How does a nanobody take hold of a surface built mostly from β-strands, where greasy side chains lie among charged ones and the backbone has hydrogen-bonding needs of its own? That is the problem posed by this site on a DNA primase/polymerase bifunctional N-terminal domain-containing protein. All structures and outcomes here are computed predictions, and experiments might show otherwise.

The target sequence is: MNTESDEVNLDEPPPAPEVSAAAEIPDWVPSTGIQLRKAGVQFDAVRVDGDEGRAAADRLARMTGGAPGPVVEEANGNRAVYFLVPVGATSHRVWPPGVTRLASGPGRIAFIPVPALNGRTWPLTWRYRPTGRDHFVHALLLKAALHPEE

The starting nanobody is: EVQLLESGGGEVQPGGSLRLSCAASGFTFSDYLMSWYRQAPGKQREWVSTINPIGSTAYAESVKGRFTISRDNAKNTLYLQMSSLRAEDTAVYYCAKDNGGNGEILEDDFDYWGQGTLVTVKP

A model of the two together, with the target as the first chain:
């Protein structure tokens, strides 16, 4: 049981963690930095600021077995949390106070800031990374996750 | 009171370049998303480009790779560098102030528009 044992094989092919399972990075994720993505094209979003948004994200992750869909968080300012949802998923729903819908429509344009997966993206990071091009946060589960805890 | 003053428009040949400026006052410029819109004769106003307070940008597909939005927060000035201009770029270009924050434009009633600057690309 010794050494080379294991450190030694580190120049070997690393096992492919979620990367192999995801197959590809969605085309709406920028390769570097932060890009604004127009709502209503590939997704809409819901914004919840601060600790409330973070707690909701973590409850959503527990409700979904660790795969809540893509969630972005902002470290400064309002400390916003952005839940990326399917286009149209926020419409015709009542959202709790303090929740902002980011959807585009006639006379309304919304942008969602989306960071790259790696590199310098401050003040934005992924709290939960996208796991596929079309896997978004489920809006009804998000509403349930925004419900106060008992 | 919010004021926005566009300048830099003019007449140019196809393939040419222009740089538009928008001088802003009456608000804390560095806190807001700023956008360019344009309106061609007989057409509805269309969004061109947006830049947020931290410098992240978005572009309409028709201008990607040819136009570059930028801002100088120390001078309270928004810019649009236009290159490879085409006849379809002929329009009045408007600077617009939007909401604060890094990622949203939520209202279609931009009460804070400039008067516009005309760009004409000769056929």
């Amino acid at each position: 049981m010794n050494t080379e044992s294991d450190e030694v094989n580190l120049d070997e092919p690393p096992p492919a963690p979620e990367v192999s399972a995801a197959a590809e990075i969605p085309d709406w994720v920028p390769s570097t930095g932060i890009q604004l993505r127009k709502a209503g094209v590939q997704f809409d979003a819901v914004r919840v600021d601060g600790d409330e948004g973070r707690a909701a994200a973590d409850r959503l992750a527990r409700m979904t077995g660790g795969a809540p869909g893509p969630v972005v968080e902002e470290a400064n300012g309002n400390r916003a949390v952005y839940f990326l949802v399917p286009v149209g998923a926020t419409s015709h729903r009542v959202w709790p106070p303090g929740v902002t819908r980011l959807a585009s429509g006639p006379g309304r344009i919304a942008f969602i800031p989306v960071p790259a997966l790696n590199g310098r993206t401050w003040p934005l990071t992924w709290r939960y990374r996208p796991t596929g091009r079309d896997h978004f946060v489920h809006a009804l589960l998000l509403k349930a996750a925004l419900h106060p805890e008992e | 009171e919010v004021q926005l003053l566009e300048s830099g428009g003019g007449e140019v040949q196809p393939g040419g370049s222009l740089r538009l400026s928008c001088a802003a006052s009456g608000f804390t410029f560095s806190d807001y998303l700023m956008s360019w819109y344009r309106q061609a004769p007989g057409k509805q106003r269309e969004w061109v480009s947006t830049i947020n307070p931290i410098g992240s940008t978005a572009y309409a597909e028709s201008v990607k790779g040819r136009f570059t939005i930028s801002r100088d927060n120390a001078k309270n000035t928004l810019y649009l560098q236009m290159s490879s201009l085409r006849a379809e770029d002929t329009a009045v270009y408007y600077c617009a102030k939007d909401n604060g924050g890094n990622g949203e434009i939520l209202e279609d009633d931009f009460d804070y528009w400039g008067q516009g600057t005309l760009v004409t690309v000769k056929p």

Residues are numbered sequentially along each chain, without an antibody numbering scheme. Each candidate makes one mutation in the best nanobody so far, the incumbent, and is ranked against it.

Is predicted binding gained or reduced with proline 53 to tyrosine, in CDR2? Gained, by a wide margin. The starting nanobody cannot be placed reliably on the target, whereas this candidate docks with Tyr53 hydrogen-bonded to the target's Glu74. Tyrosine offers the carboxylate a donor that proline lacks, and may also let the loop adopt a more suitable shape. This becomes the incumbent.

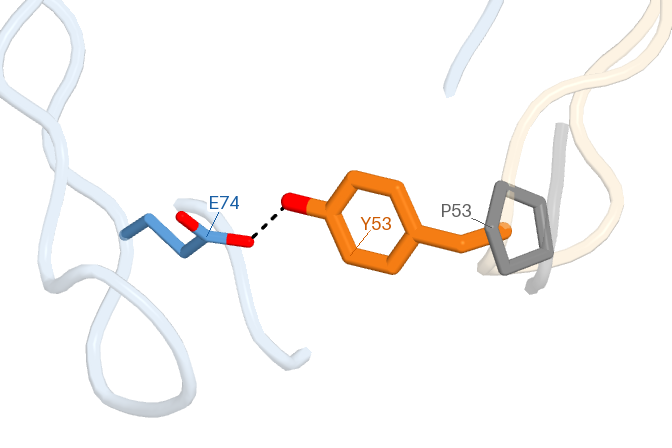
Proline 53 to tyrosine beside target Glu74, with the old side chain gray, the new one orange and the target blue. Here and below, any dashes link polar atoms that lie close in one sampled model; only those that persist from model to model count as bonds in the text.

Would isoleucine 54 to serine, next along CDR2, make a stronger or a weaker binder? Much weaker, the model suggests. Ile54 rests against the target's Ile34 and Pro123, and with serine no dependable complex emerges. A small hydroxyl group is probably a poor partner for these nonpolar neighbours.

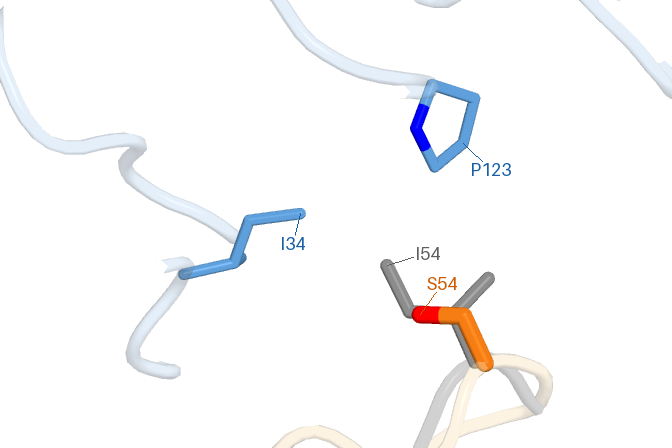
Isoleucine 54 to serine, with target Ile34 and Pro123.

Does glutamate 107 to aspartate, in CDR3, compromise recognition? Yes, severely, in the prediction. The binder's Glu107 forms a backbone hydrogen bond with the target's Gly107 and lies against that glycine and Ile109. Aspartate keeps the charge, yet the docking becomes uncertain. Perhaps a carboxylate held closer to the main chain disturbs the pairing.

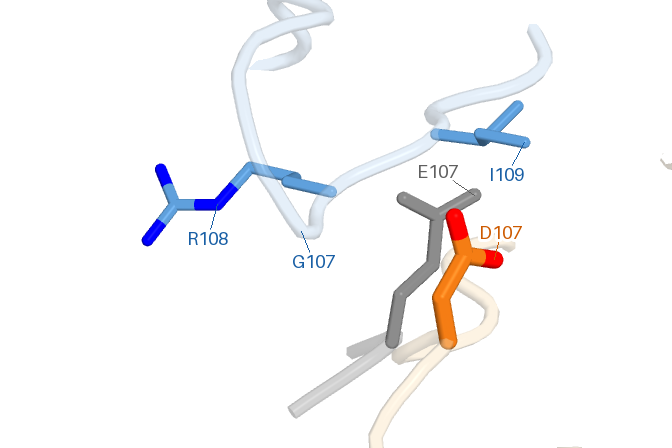
Glutamate 107 to aspartate, with target Gly107, Arg108 and Ile109.

Is modelled binding gained or reduced with threonine 50 to tyrosine, in CDR2? Sharply reduced. Thr50 sits against the target's Phe111, and the tyrosine candidate finds no convincing fit. There may be too little room for another ring.

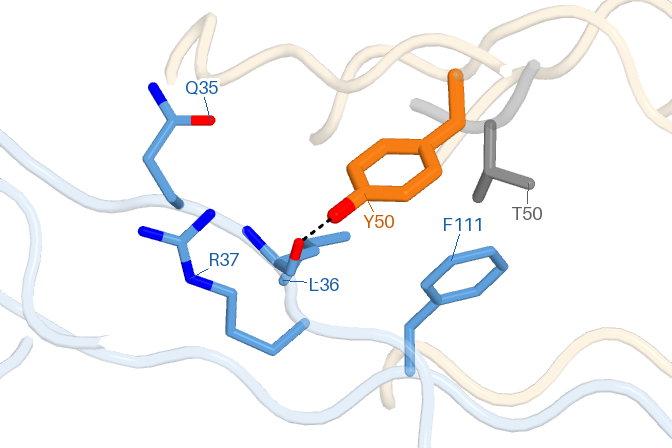
Threonine 50 to tyrosine, with target Gln35, Leu36, Arg37 and Phe111.

Would isoleucine 54 to valine give a stronger or a weaker candidate? Weaker, by prediction, though less so than serine. Valine loses the target's Ile34 and only grazes Pro123. Elsewhere, binder Leu33 and Gly103 let go of target Phe111, while target Arg108 trades binder Glu104 for Glu107. Taken with serine, this suggests that position 54 needs reach as well as hydrophobicity.

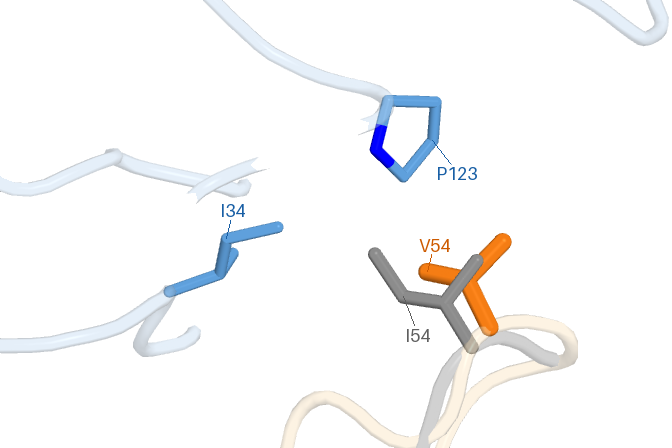
Isoleucine 54 to valine, with target Ile34 and Pro123.

Does leucine 33 to histidine, in CDR1, compromise recognition? Yes, computed recognition suffers badly. Leu33 leans on the target's Phe111, but with histidine the nanobody has no settled placement. The polar imidazole presumably suits that phenyl ring less well than leucine's hydrocarbon does.

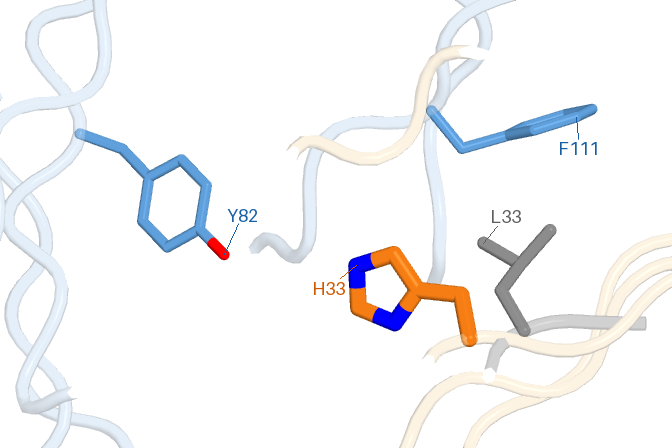
Leucine 33 to histidine, with target Tyr82 and Phe111.

Does expected binding rise or fall with serine 56 to tyrosine, in CDR2? It falls steeply. Ser56 nestles against the target's Ile34 and Leu36 and hydrogen-bonds to the Ile34 backbone. Tyrosine leaves no reliable docking, plausibly because its bulk prevents so close an approach.

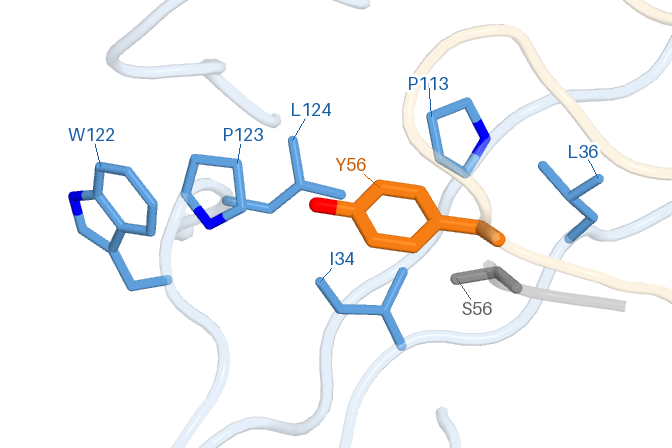
Serine 56 to tyrosine, with target residues including Ile34, Leu36 and Pro123.

Would isoleucine 51 to alanine, also in CDR2, strengthen or weaken binding? It is predicted to weaken it greatly. Ile51 only brushes the target's Leu36, so direct contact hardly explains why the alanine candidate cannot be placed with confidence. The isoleucine may support the loop from within the nanobody.

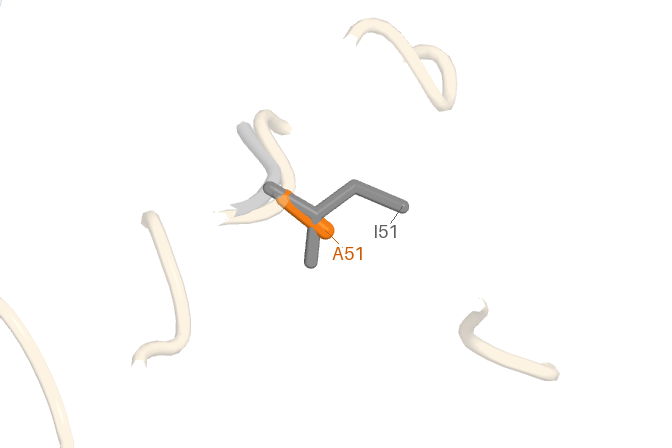
Isoleucine 51 to alanine, laid onto the incumbent's pose, with no target residue near enough to draw.

Does asparagine 102 to glutamine, in CDR3, compromise recognition? No, modelled recognition is about the same. Asn102 lies against the target's Thr100, while the longer amide makes only glancing contact with Arg47, Thr100 and Leu102 there. Binder Ile54 also slips off target Ile34. With no clear advantage, the incumbent stays.

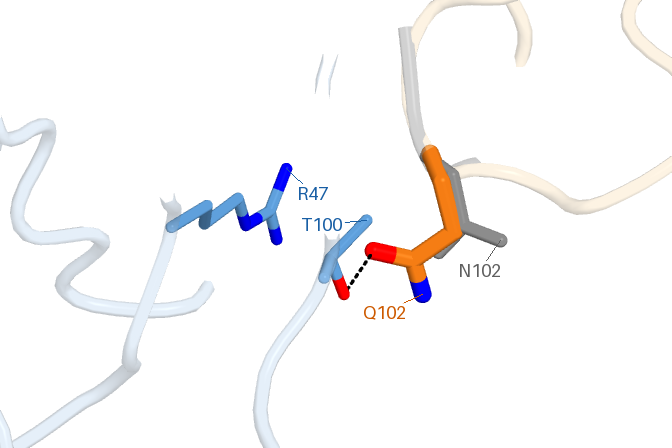
Asparagine 102 to glutamine, with target Arg47 and Thr100.

Is predicted binding gained or reduced with glycine 101 to tryptophan, in CDR3? Heavily reduced. The Gly101 backbone hydrogen-bonds to the target's Arg47, and tryptophan yields no trustworthy complex. The loop may need glycine's flexibility, or simply lack space for an indole.

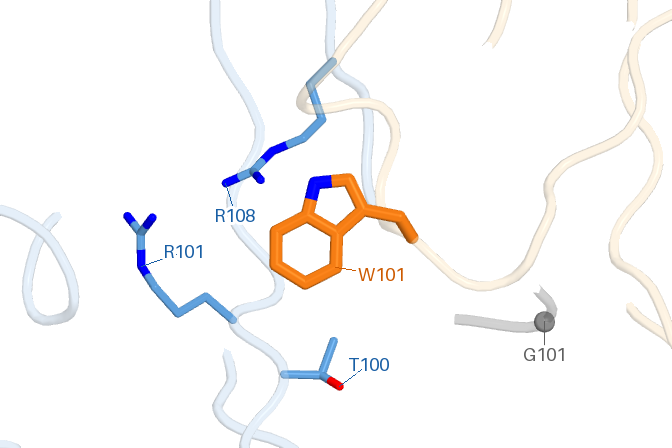
Glycine 101 to tryptophan, laid onto the incumbent's pose, with target Thr100, Arg101 and Arg108.

Would glutamate 107 to leucine make a stronger or a weaker binder? Stronger, according to the model. Leucine keeps the backbone bond and contact with target Gly107, though not the contact with Ile109. Binder Trp47, Ala58 and Glu104 also lose their packing against target Ile109, Phe111 and Arg108, respectively. These losses do not explain the gain, but the aspartate result fits the idea that an acid is unhelpful here. Leu107 joins Tyr53 in the incumbent.

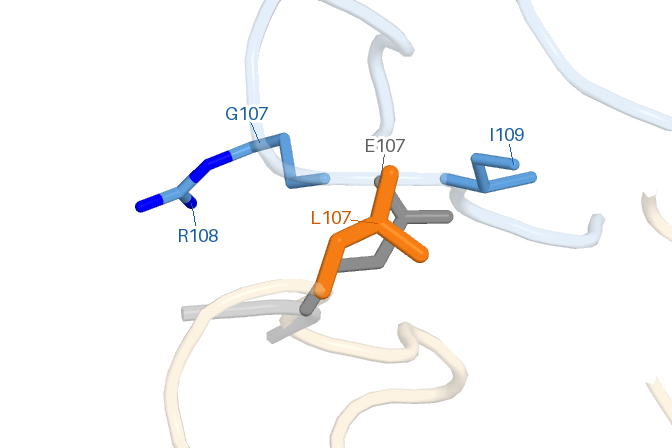
Glutamate 107 to leucine, with target Gly107, Arg108 and Ile109.

Does isoleucine 105 to valine, in CDR3, compromise recognition? Yes, the predicted loss is large. The backbone hydrogen bond to target Ile109 survives, but binder Trp47 parts from target Lys38, and binder Thr50 from target Leu36. Shortening this side chain may subtly change how the whole nanobody sits.

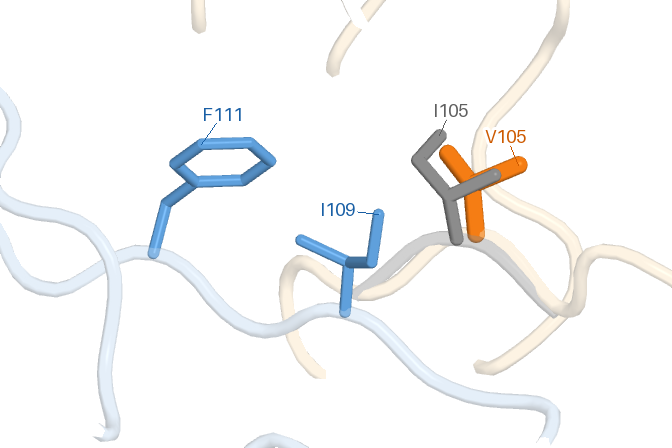
Isoleucine 105 to valine, with target Ile109 and Phe111.

Is computed binding gained or reduced with leucine 106 to lysine, in CDR3? Neither; it is essentially unchanged. Leu106 lies along the target's Arg108, whereas lysine merely skims that arginine and Gly107. Binder Glu104 regains Arg108 as Trp47 loses target Lys38. The position seems tolerant even of a like charge, but the incumbent keeps leucine.

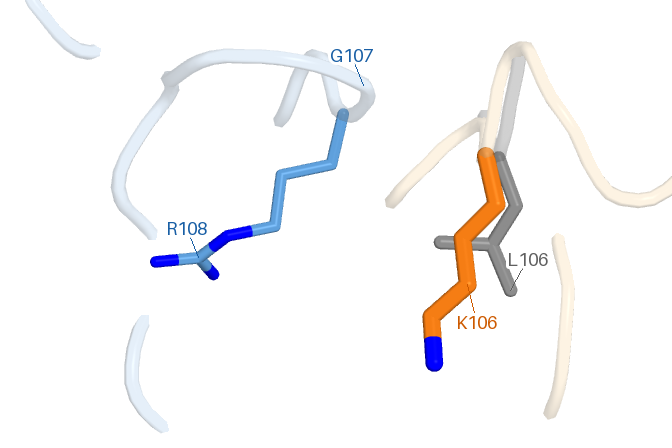
Leucine 106 to lysine, with target Gly107 and Arg108.

Would isoleucine 105 to serine give a stronger or a weaker candidate? Far weaker, the prediction says. Serine could in principle make the same backbone bond to target Ile109, yet no clear binding mode remains. Together with valine, this suggests that isoleucine's full hydrophobic bulk helps hold the paired segment in place.

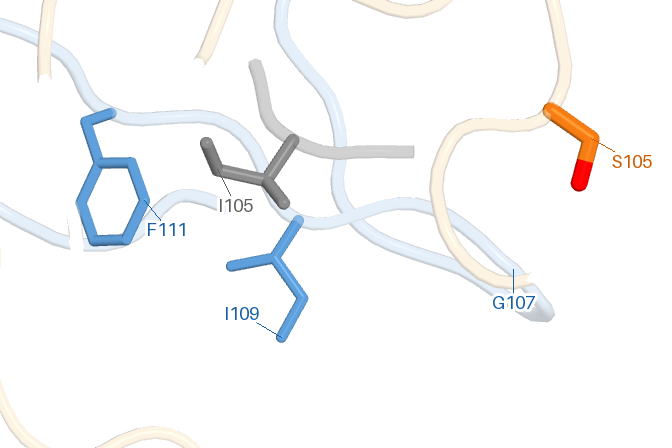
Isoleucine 105 to serine, laid onto the incumbent's pose, with target Gly107, Ile109 and Phe111.

Does leucine 33 to valine compromise recognition? Yes, greatly, as modelled. Leucine reaches the target's Phe111, while valine makes no lasting target contact. Binder Ile105 now meets that ring, but Trp47 loses target Lys38 and Glu104 loses target Ala110. Given the histidine result, both length and nonpolar character appear to matter.

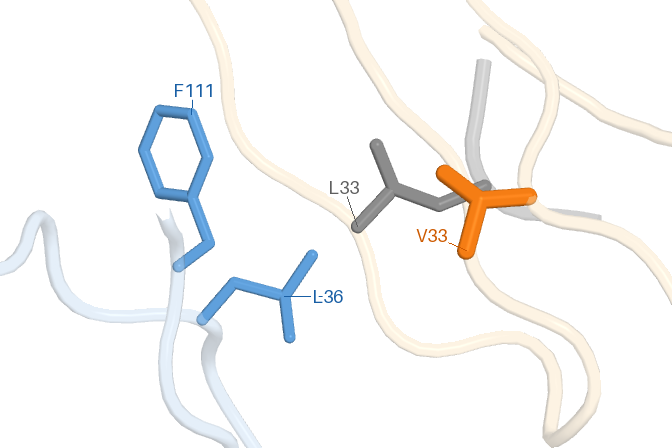
Leucine 33 to valine, with target Leu36 and Phe111.

Is expected binding gained or reduced with serine 56 to tryptophan? Much reduced. In this incumbent, serine touches the target's Ile34 and Leu36. Tryptophan keeps both and extends to Pro113, Pro123 and Leu124, but binder Ile54 loses its hold on Pro123. More contact need not mean a better fit: as with tyrosine, the ring probably crowds its surroundings.

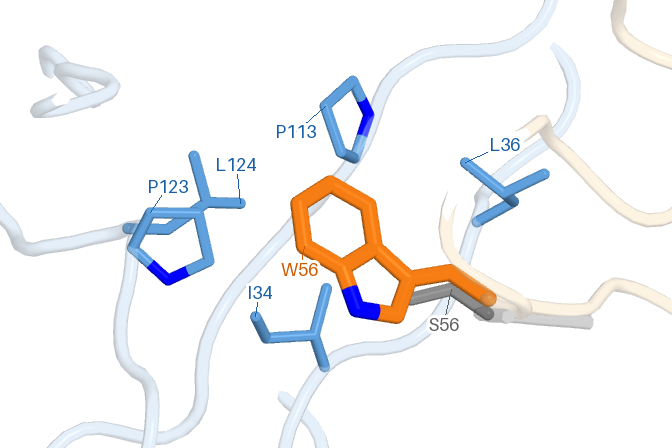
Serine 56 to tryptophan, with target Ile34, Leu36, Pro113, Pro123 and Leu124.

Would serine 56 to alanine make a stronger or a weaker binder? Stronger, in the model. Alanine retains the target's Ile34 and Leu36 and adds Gln35, although binder Trp47 loses target Lys38. A methyl group plausibly suits this tight, largely nonpolar spot, avoiding both the cost of burying a hydroxyl and the bulk of a ring. Ala56 is kept.

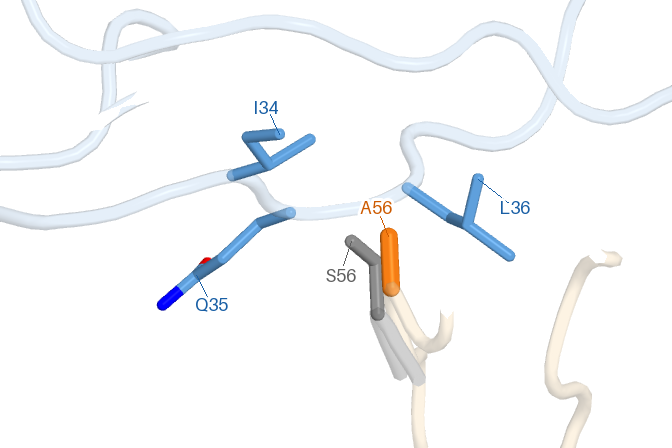
Serine 56 to alanine, with target Ile34, Gln35 and Leu36.

The best of the series therefore carries Tyr53, Ala56 and Leu107. It ranks far above the start and has a confidently predicted interface.

Its sequence is: EVQLLESGGGEVQPGGSLRLSCAASGFTFSDYLMSWYRQAPGKQREWVSTINYIGATAYAESVKGRFTISRDNAKNTLYLQMSSLRAEDTAVYYCAKDNGGNGEILLDDFDYWGQGTLVTVKP

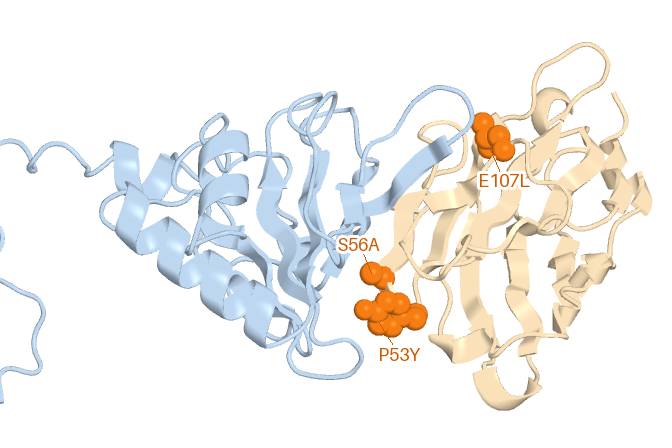
The whole final complex, with the target pale blue, the nanobody pale orange and the side chains that differ from the start as orange spheres.

What, then, does this target want? The predictions favor backbone pairing supported by closely fitted nonpolar side chains. Binder Gly103, Ile105 and Leu107 pair with target Phe111, Ile109 and Gly107, respectively, and binder Thr57 pairs with target Leu36. The binder's Leu33, Trp47 and Thr50 gather around target Phe111, while its framework Tyr37 meets target Ile109. Polar links run from binder Tyr53 to target Glu74 and, as a salt bridge, from binder Glu104 to target Arg108.

Among the binder residues compared, the predictions favor tyrosine at 53, leucine at 33, isoleucine at 51, 54 and 105, and leucine over an acid at 107. They prefer compact residues at 50, 56 and 101, namely threonine, alanine and glycine, and allow some latitude at 102 and 106. They advise against shortening the fitted hydrophobic side chains, making them polar, or putting aromatic rings where those compact residues sit.